The target is COU86_00570, a UPF0102 family protein from Candidatus Roizmanbacteria.

Target sequence: MGKNNLVTGKIGENLSASYLIDHGFEIINRNFYSRWGEIDLIAKKDNKVYFFEVKTRIGTDKGQPYEAVNYYKLIGLKRAINYYLLKNKLNDCKLSLEIISVELNSDKSLKKLKIYQGPEMR

The site centers on a target helix carrying Arg79, Asn82, Tyr83, Leu86 and Lys87. On one side lie Arg35 and Trp36. On the other, a loop through Lys89 and Asn91 leads into a strand running from Asp92 to Ser96.

The starting design is a 65-residue minibinder: MNLYFSYEGQMEALDTMERELKNDDSPKGIEAKRLIKKAKKVLKEKGPNAQEYIDLALQVYDTLQ

Computed backbone of the complex, before any changes:
Amino acid sequence: MGKNNLVTGKIGENLSASYLIDHGFEIINRNFYSRWGEIDLIAKKDNKVYFFEVKTRIGTDKGQPYEAVNYYKLIGLKRAINYYLLKNKLNDCKLSLEIISVELNSDKSLKKLKIYQGPEMR
Amino acid sequence: MNLYFSYEGQMEALDTMERELKNDDSPKGIEAKRLIKKAKKVLKEKGPNAQEYIDLALQVYDTLQ
């Protein structure tokens, strides 16, 4: 159970990174760790910095990976993003928080990948 | 969502770091808080060396992780 979730998560992140590269993004960081949480993928495109949370699931689960990020996770993510931007001197830049929903087949091949706008951070 | 990281984002990040260190009375904790406060002051006053103070604050803060 837990072991399969970790492997599934890594597969989803790798597929997401490949998808982003194929669509003109430059991946500038993966798995950025901070006291407030981890940012799964960080990328640039057209002078904009994108922060992606990757949600991965296998097969028949009715739940949608794009379902709402809970309030406390969002607070941590906002803090991690601001810290990343401060640390990397990315001032006066456009930014976006987005969710990548990855659905895998039972054999862990890609079934569907969709990108959704994340919740607003205030 | 399409936001800009600017003065408000820098101040929020520095505030968050400072709050996390509220009860850290170690020498490095005290120094980090001092540097963070200085960085915030220079940012608020639009001083020319704000980034230098931010960098110094980060150097010490990162040793506490």

It lays a short strand along the target's strand and brings its first and third helices against the target's helix. Each variant is compared with the working design, the best one so far. The structures and binding effects here, however plausible, are computed rather than measured.

## Alanine at 20

E20A removes a first-helix glutamate that forms a salt bridge with the target's Arg35. Does the variant hold on as well as before?

Yes, just as well, by prediction. Ala20 still touches Arg35, and the binder's Phe5 and Met17 pick up contacts with the target's Leu95 and Tyr83, while its Gln65 stops resting against Arg35. The salt bridge seems dispensable, perhaps because water competes for both charges. With no gain, the starting sequence remains the working design.

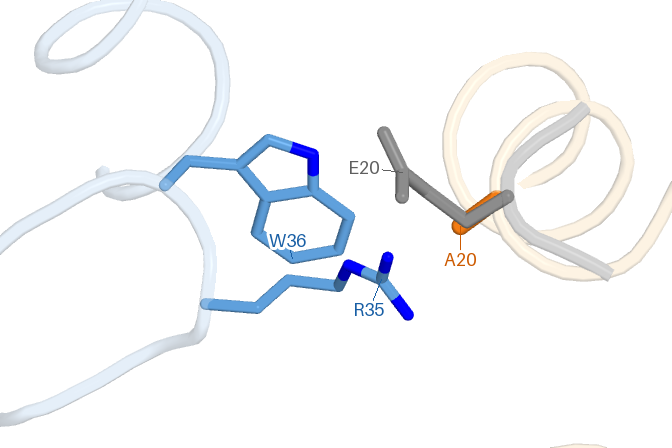
E20A near the target's Arg35 and Trp36, with the old side chain gray, the new one orange and target residues blue. These views use one predicted model apiece and draw its polar contacts as dashes; the discussion ignores those that don't recur across predictions.

## Aromatics at 5 and 61

F5W enlarges a strand residue nestled against the target's Asn82, Leu85 and Leu86. Y61H shrinks a third-helix ring lying against the target's Trp36 and Tyr83. Does binding drop?

Yes, predicted binding drops, and the binder's placement becomes uncertain. Tryptophan may crowd its niche, or histidine may offer too little nonpolar surface. Made together, the swaps can't be judged separately.

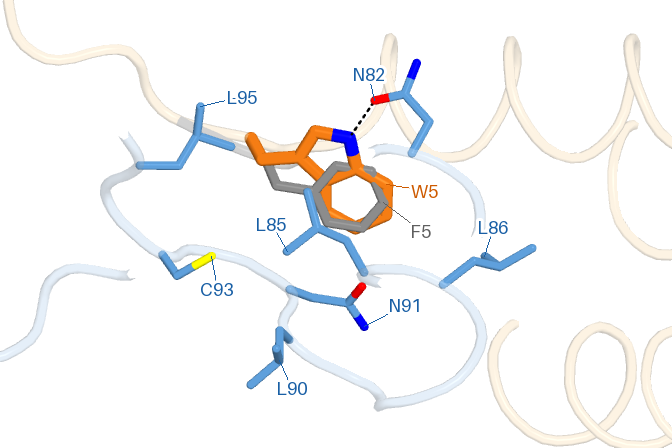
F5W among the target's Asn82, Leu85, Leu86 and Leu95.

## Tyrosines at 12 and 13

E12Y and A13Y put large rings on the first helix. The binder's Glu12 only grazes the target's Asn82, while Ala13 sits against Asn82 and Leu86. Is this variant at least as good as the working design?

No, it is predicted to fall far short, with no reliable docked structure. An alanine in direct contact usually leaves little room to spare, so crowding at 13 is plausible, though Tyr12 could contribute.

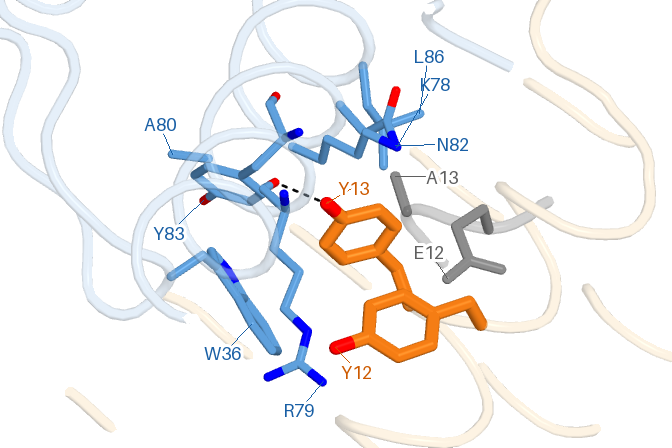
E12Y and A13Y beside the target's Arg79, Asn82, Tyr83 and Leu86.

## Glutamate at 3

L3E puts a charge on the binder's strand, where Leu3 pairs its backbone with the target's Leu95 and leans on Leu95 and Met121. Is this a stronger binder?

No, it is expected to bind about as well, and it isn't kept. The pose shifts: Glu3 meets the target's Lys94, its backbone hydrogen-bonds to Arg122, and the binder's Tyr4 takes over the pairing with Leu95. These contacts may offset the lost ones, which include the bond from the binder's Asn2 to the target's Lys48.

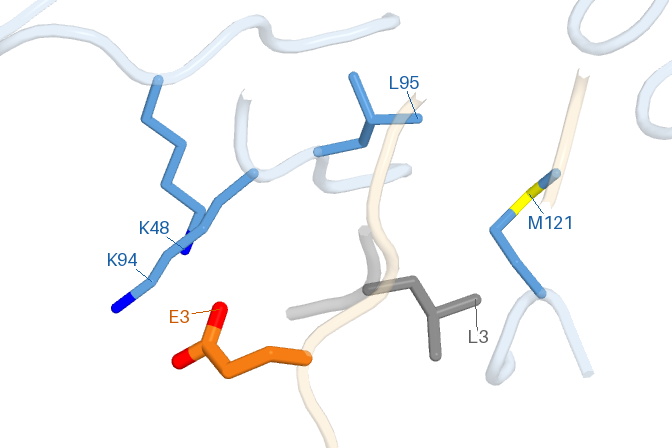
L3E with the target's Lys48, Lys94, Leu95 and Met121.

## Charged residues at 12 and 62

E12D shortens the glutamate that brushes the target's Asn82. D62R reverses the charge of a third-helix aspartate that hydrogen-bonds to the target's Tyr83 and forms a salt bridge with Lys87. Does that make a better or a worse binder?

A much worse one in the prediction, which yields no trustworthy pose. Arginine facing Lys87 would turn attraction into repulsion. That makes D62R the likelier culprit, although aspartate at 12 also suits a helix less well than glutamate.

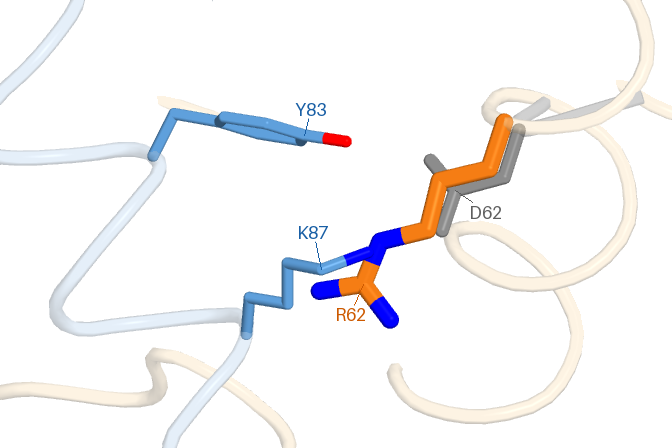
D62R laid onto the earlier design's pose, next to the target's Tyr83 and Lys87.

## Arginine at 20

E20R puts a positive charge where the binder's Glu20 pairs with the target's Arg35. Does the variant keep its grip?

No, the computed grip is far weaker, and the pose is unresolved. Since alanine is tolerated here, losing the salt bridge can hardly be the whole explanation. More likely, a long, positive side chain repels or crowds Arg35.

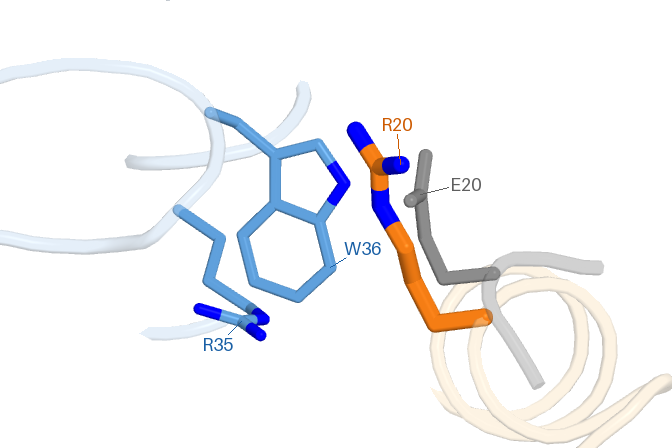
E20R beside the target's Arg35 and Trp36.

## Swaps at 6 and 51

S6Y enlarges a loop serine that just reaches the target's Asp92. Q51A trims a third-helix glutamine that touches the target's Lys89 and hydrogen-bonds to Asn91. Does binding suffer?

Yes, the predicted loss is large, and no dependable complex emerges. The tyrosine may not fit the turn after the binder's strand, and alanine cannot supply the side-chain bond to Asn91. Either or both could be responsible.

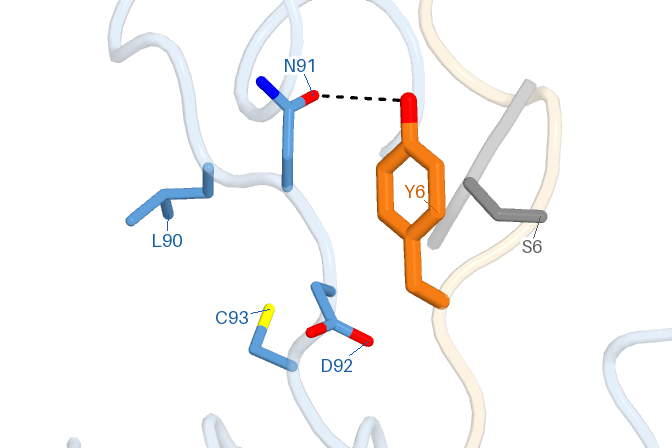
S6Y near the target's Leu90, Asn91, Asp92 and Cys93.

## Glutamate at 58

L58E replaces a third-helix leucine resting on the target's Tyr83 and Leu86. Does the variant measure up to the working design?

No, it is modelled as far worse, without a settled binding position. Pressing a carboxylate against this nonpolar patch would probably strip away its water with little in return, even with the target's Lys87 nearby.

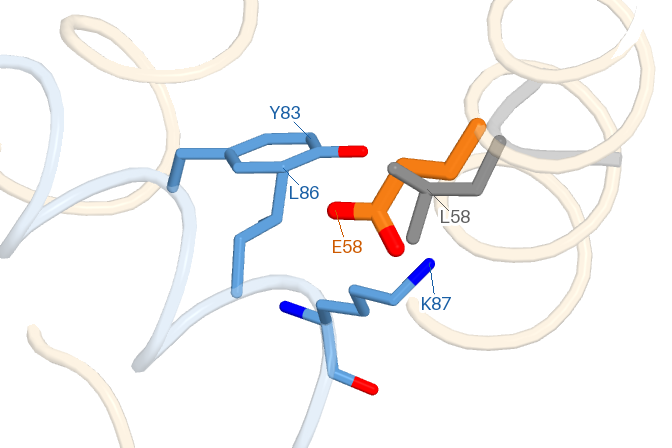
L58E laid onto the earlier design's pose, with the target's Tyr83, Leu86 and Lys87.

## Leucine at 4, valine at 58

Y4L removes a ring from the binder's strand that lies against the target's Cys93 and Lys94. L58V shortens the leucine contacting the target's Tyr83 and Leu86. Does this strengthen binding?

No, predicted binding is weaker, and the docking is in doubt. Both new residues are hydrophobic, so shape may be the problem. Leucine lacks tyrosine's flat face, while valine reaches less far than leucine and fits helices less comfortably.

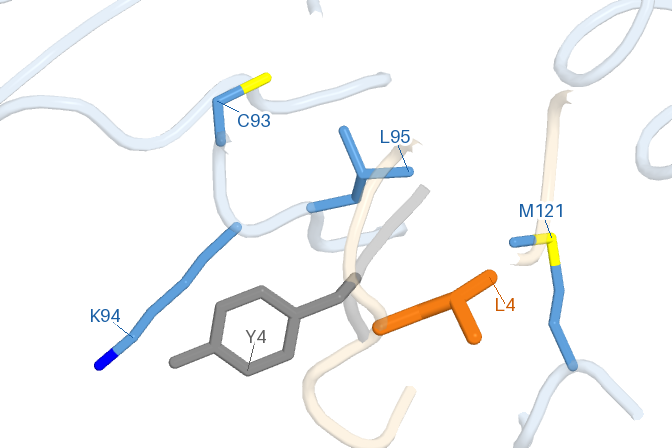
Y4L beside the target's Cys93, Lys94, Leu95 and Met121.

## Serine at 4, asparagine at 10

Y4S takes away the ring next to the target's Cys93 and Lys94. Q10N shortens a first-helix glutamine that touches the target's Leu86 and hydrogen-bonds to Asn91. Is the result better or worse?

Worse, according to the prediction, which cannot place the binder with confidence. Serine covers little of the target's strand, and asparagine may hold its amide too far from Asn91. Neither swap is isolated here.

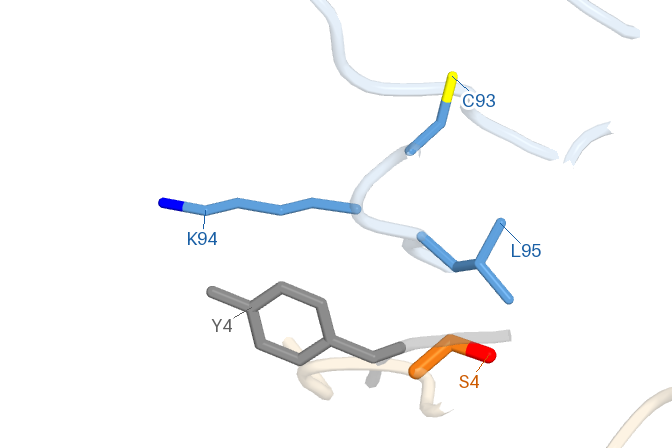
Y4S with the target's Cys93, Lys94 and Leu95.

## Arginine at 61

Y61R replaces the binder tyrosine that lies against the target's Trp36 and Tyr83. Does the variant hold on as firmly?

No, it is expected to hold far less well, and its pose is unclear. Arginine can stack on aromatic rings, but here it would bring a positive charge near the target's Arg35 and Lys87. Repulsion and the loss of tyrosine's ring probably both matter.

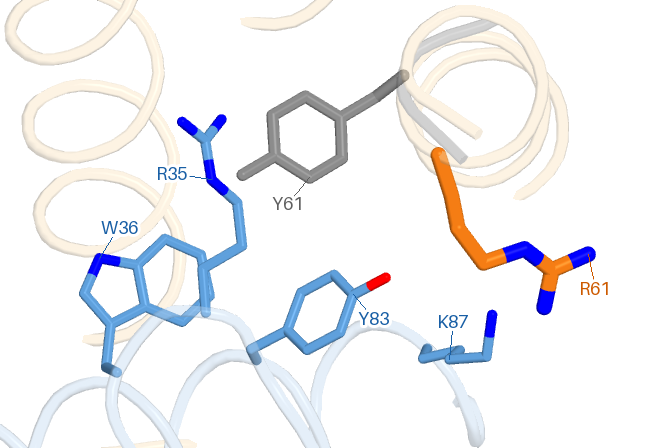
Y61R laid onto the earlier design's pose, among the target's Arg35, Trp36, Tyr83 and Lys87.

## Serine at 16, glutamate at 19

T16S removes a methyl group from a first-helix threonine touching the target's Trp36 and Arg79. R19E reverses the charge of a binder arginine that sits close to that same Arg79. Does binding fall?

No, predicted binding climbs, and this becomes the working design. Ser16 keeps the threonine's contacts, Glu19 forms a salt bridge with Arg79, and the binder's Met17 now meets the target's Tyr83. Turning repulsion into attraction is the natural explanation, though the serine may share the credit.

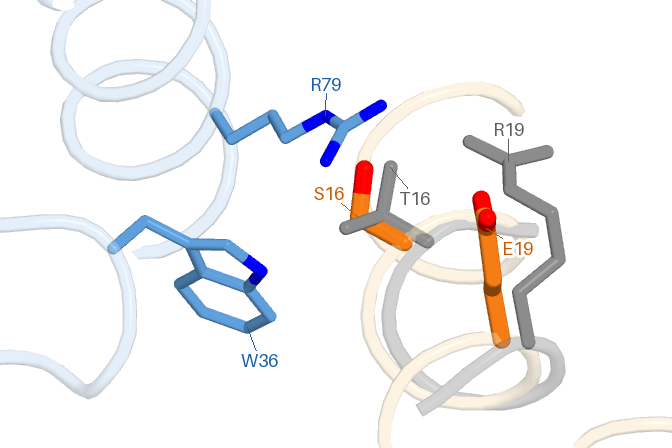
T16S and R19E beside the target's Trp36 and Arg79.

## Alanine at 10

Q10A cuts back the glutamine that leans on the target's Leu86 and hydrogen-bonds to Asn91. Does the variant match the new working design?

No, it falls short in the prediction. Ala10 scarcely reaches Leu86, the bond to Asn91 is gone, and the binder's Glu19 also loses its salt bridge. Small contact gains at the binder's ends don't make up the difference. Glutamine seems to offer both the reach and the polar tip this spot needs, which also fits the result with asparagine.

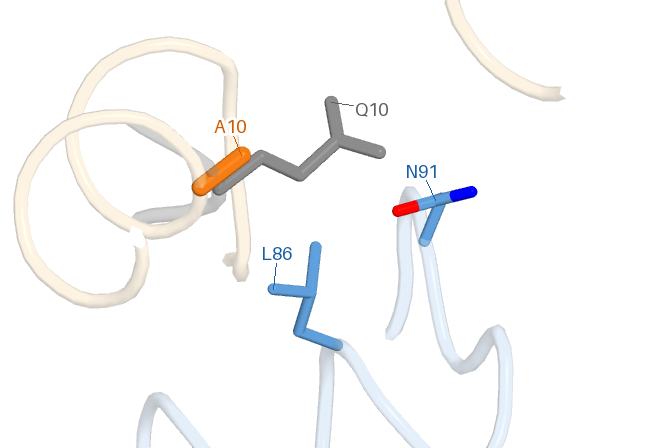
Q10A with the target's Leu86 and Asn91.

## Alanine at 20, beside Glu19

E20A again removes the glutamate paired with the target's Arg35, now in a binder carrying Ser16 and Glu19. Is it a stronger binder this time?

Yes, it is predicted to be stronger, and the swap is kept. Ala20 stays against Arg35, yet its salt bridge is gone, as is the one from Glu19 to the target's Arg79. The contacts don't explain the gain. Alanine may steady the helix by relieving repulsion between neighboring glutamates, which would fit its having no clear effect when 19 was arginine.

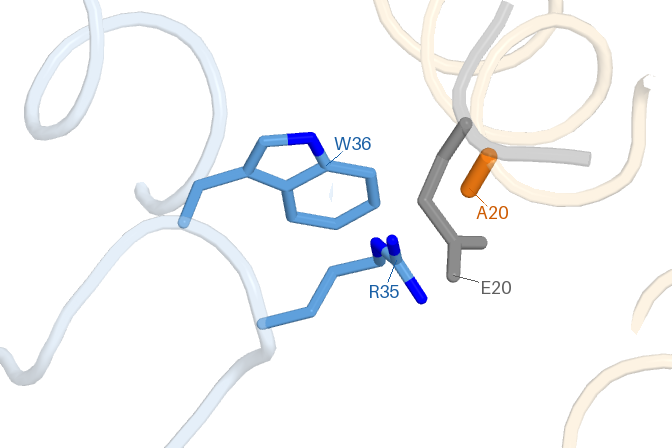
E20A next to the target's Arg35 and Trp36.

## Tyrosine at 58

L58Y enlarges the leucine that, in the current working design, contacts the target's Leu86 and Lys87. Better binder or worse?

Far worse, as computed, with no convincing docked arrangement. The ring may be too bulky for the space between the helices. Taken with the glutamate and valine variants, this suggests that position 58 needs both the size and the nonpolar character of leucine.

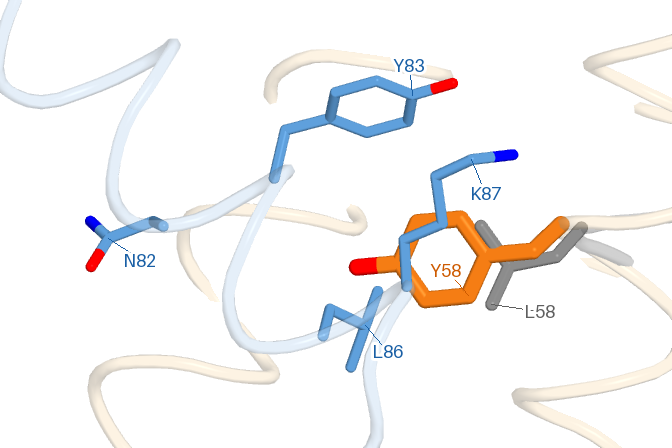
L58Y laid onto the earlier design's pose, with the target's Asn82, Tyr83, Leu86 and Lys87.

## Tyrosine at 3, leucine at 9

L3Y changes the strand leucine that pairs with the target's Leu95 and touches Met121. G9L adds a side chain to a first-helix glycine that only skims the target's Asn82. Does the variant hold on as well as the working design?

No, its modelled hold is weaker. Tyr3 loses the pairing with Leu95 and merely brushes the target's Asp92, while Leu9 meets Arg122. The binder's Tyr4 and Phe5 lose contacts too. The added bulk at either position may push the strand out of place.

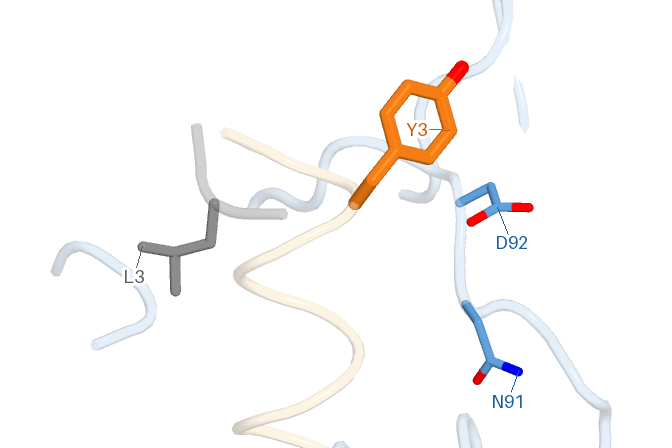
L3Y near the target's Asn91 and Asp92, with the old binder laid onto the new pose.

## Glutamate at 3, glycine at 6

L3E again replaces the leucine lying along the target's Leu95 and Met121. This time it comes with S6G, at the loop serine that grazes the target's Asp92. Does binding drop?

No, predicted binding rises, and both swaps join the working design. Glu3 keeps the backbone pairing with Leu95, touches Leu95 and Met121, and adds a hydrogen bond to the backbone of Met121. Gly6 stays in faint contact with Asp92, and the binder's Glu19 regains its salt bridge with the target's Arg79.

Glycine may ease the turn and let the strand stay aligned. But L3E alone was neutral in a different background, so neither swap can claim the gain.

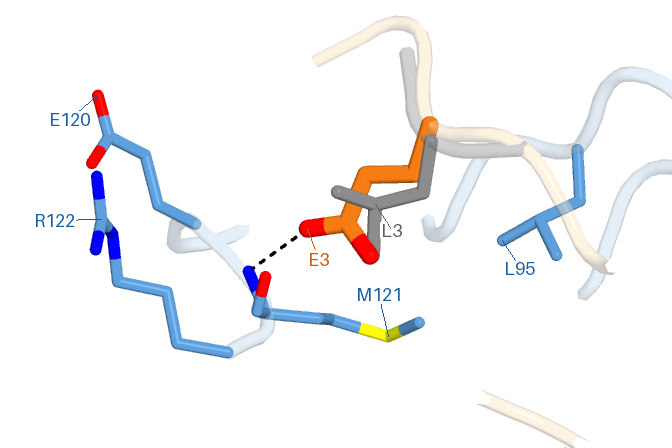
L3E with the target's Leu95, Glu120, Met121 and Arg122.

## Threonine at 1, tyrosine at 54

M1T shortens the binder's first residue, which rests against the target's Glu120. I54Y enlarges a third-helix isoleucine in contact with the target's Leu86. Does the variant clear the bar set by the working design?

No, it is predicted to miss by a wide margin, and the pose cannot be trusted. A ring at 54 could crowd the binder residues gathered around Leu86, though an effect of Thr1 can't be excluded.

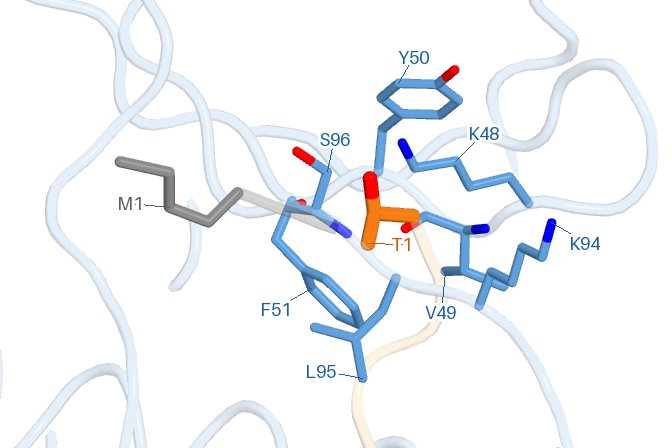
M1T laid onto the earlier design's pose, near the target's Lys48, Lys94, Leu95 and Ser96.

## What this target wants

The best design carries L3E, S6G, T16S, R19E and E20A. It is predicted to bind far better than the start, with a confidently modelled interface.

Final sequence: MNEYFGYEGQMEALDSMEEALKNDDSPKGIEAKRLIKKAKKVLKEKGPNAQEYIDLALQVYDTLQ

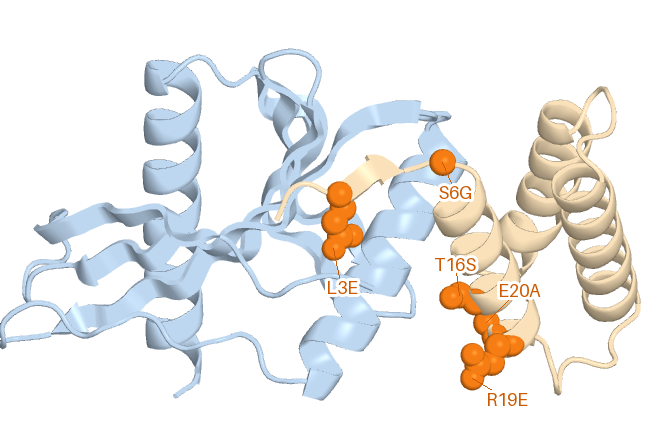
The final complex, with the target pale blue, the binder pale orange and the side chains that differ from the start as orange spheres.

The predictions favor a snug, nonpolar collar around the target's Leu86, built from the binder's Phe5, Ala13, Leu14, Ile54 and Leu58, with Leu58 and Tyr61 covering the target's Tyr83. The evidence is most direct for leucine at 58 and tyrosine at 61. Larger rings at 5, 13 and 54 also fare poorly, though only in paired swaps.

At the edge, they favor a binder strand whose residues 3 and 5 pair backbones with the target's strand, with tyrosine kept at 4. Glutamate at 3 does well together with glycine at 6. The target's Asn91 is served by glutamines at 10 and 51, with the clearer case at 10.

Around the target's positive rim, the favored binder has Glu19 facing Arg79, Asp55 facing Lys89 and Asp62 facing Lys87, plus small residues at 16 and 20. Not every target arginine needs an acidic partner, as Ala20 beside Arg35 suggests. What the predictions most clearly discourage is positive charge facing this rim, and charge or extra bulk in the collar around Leu86.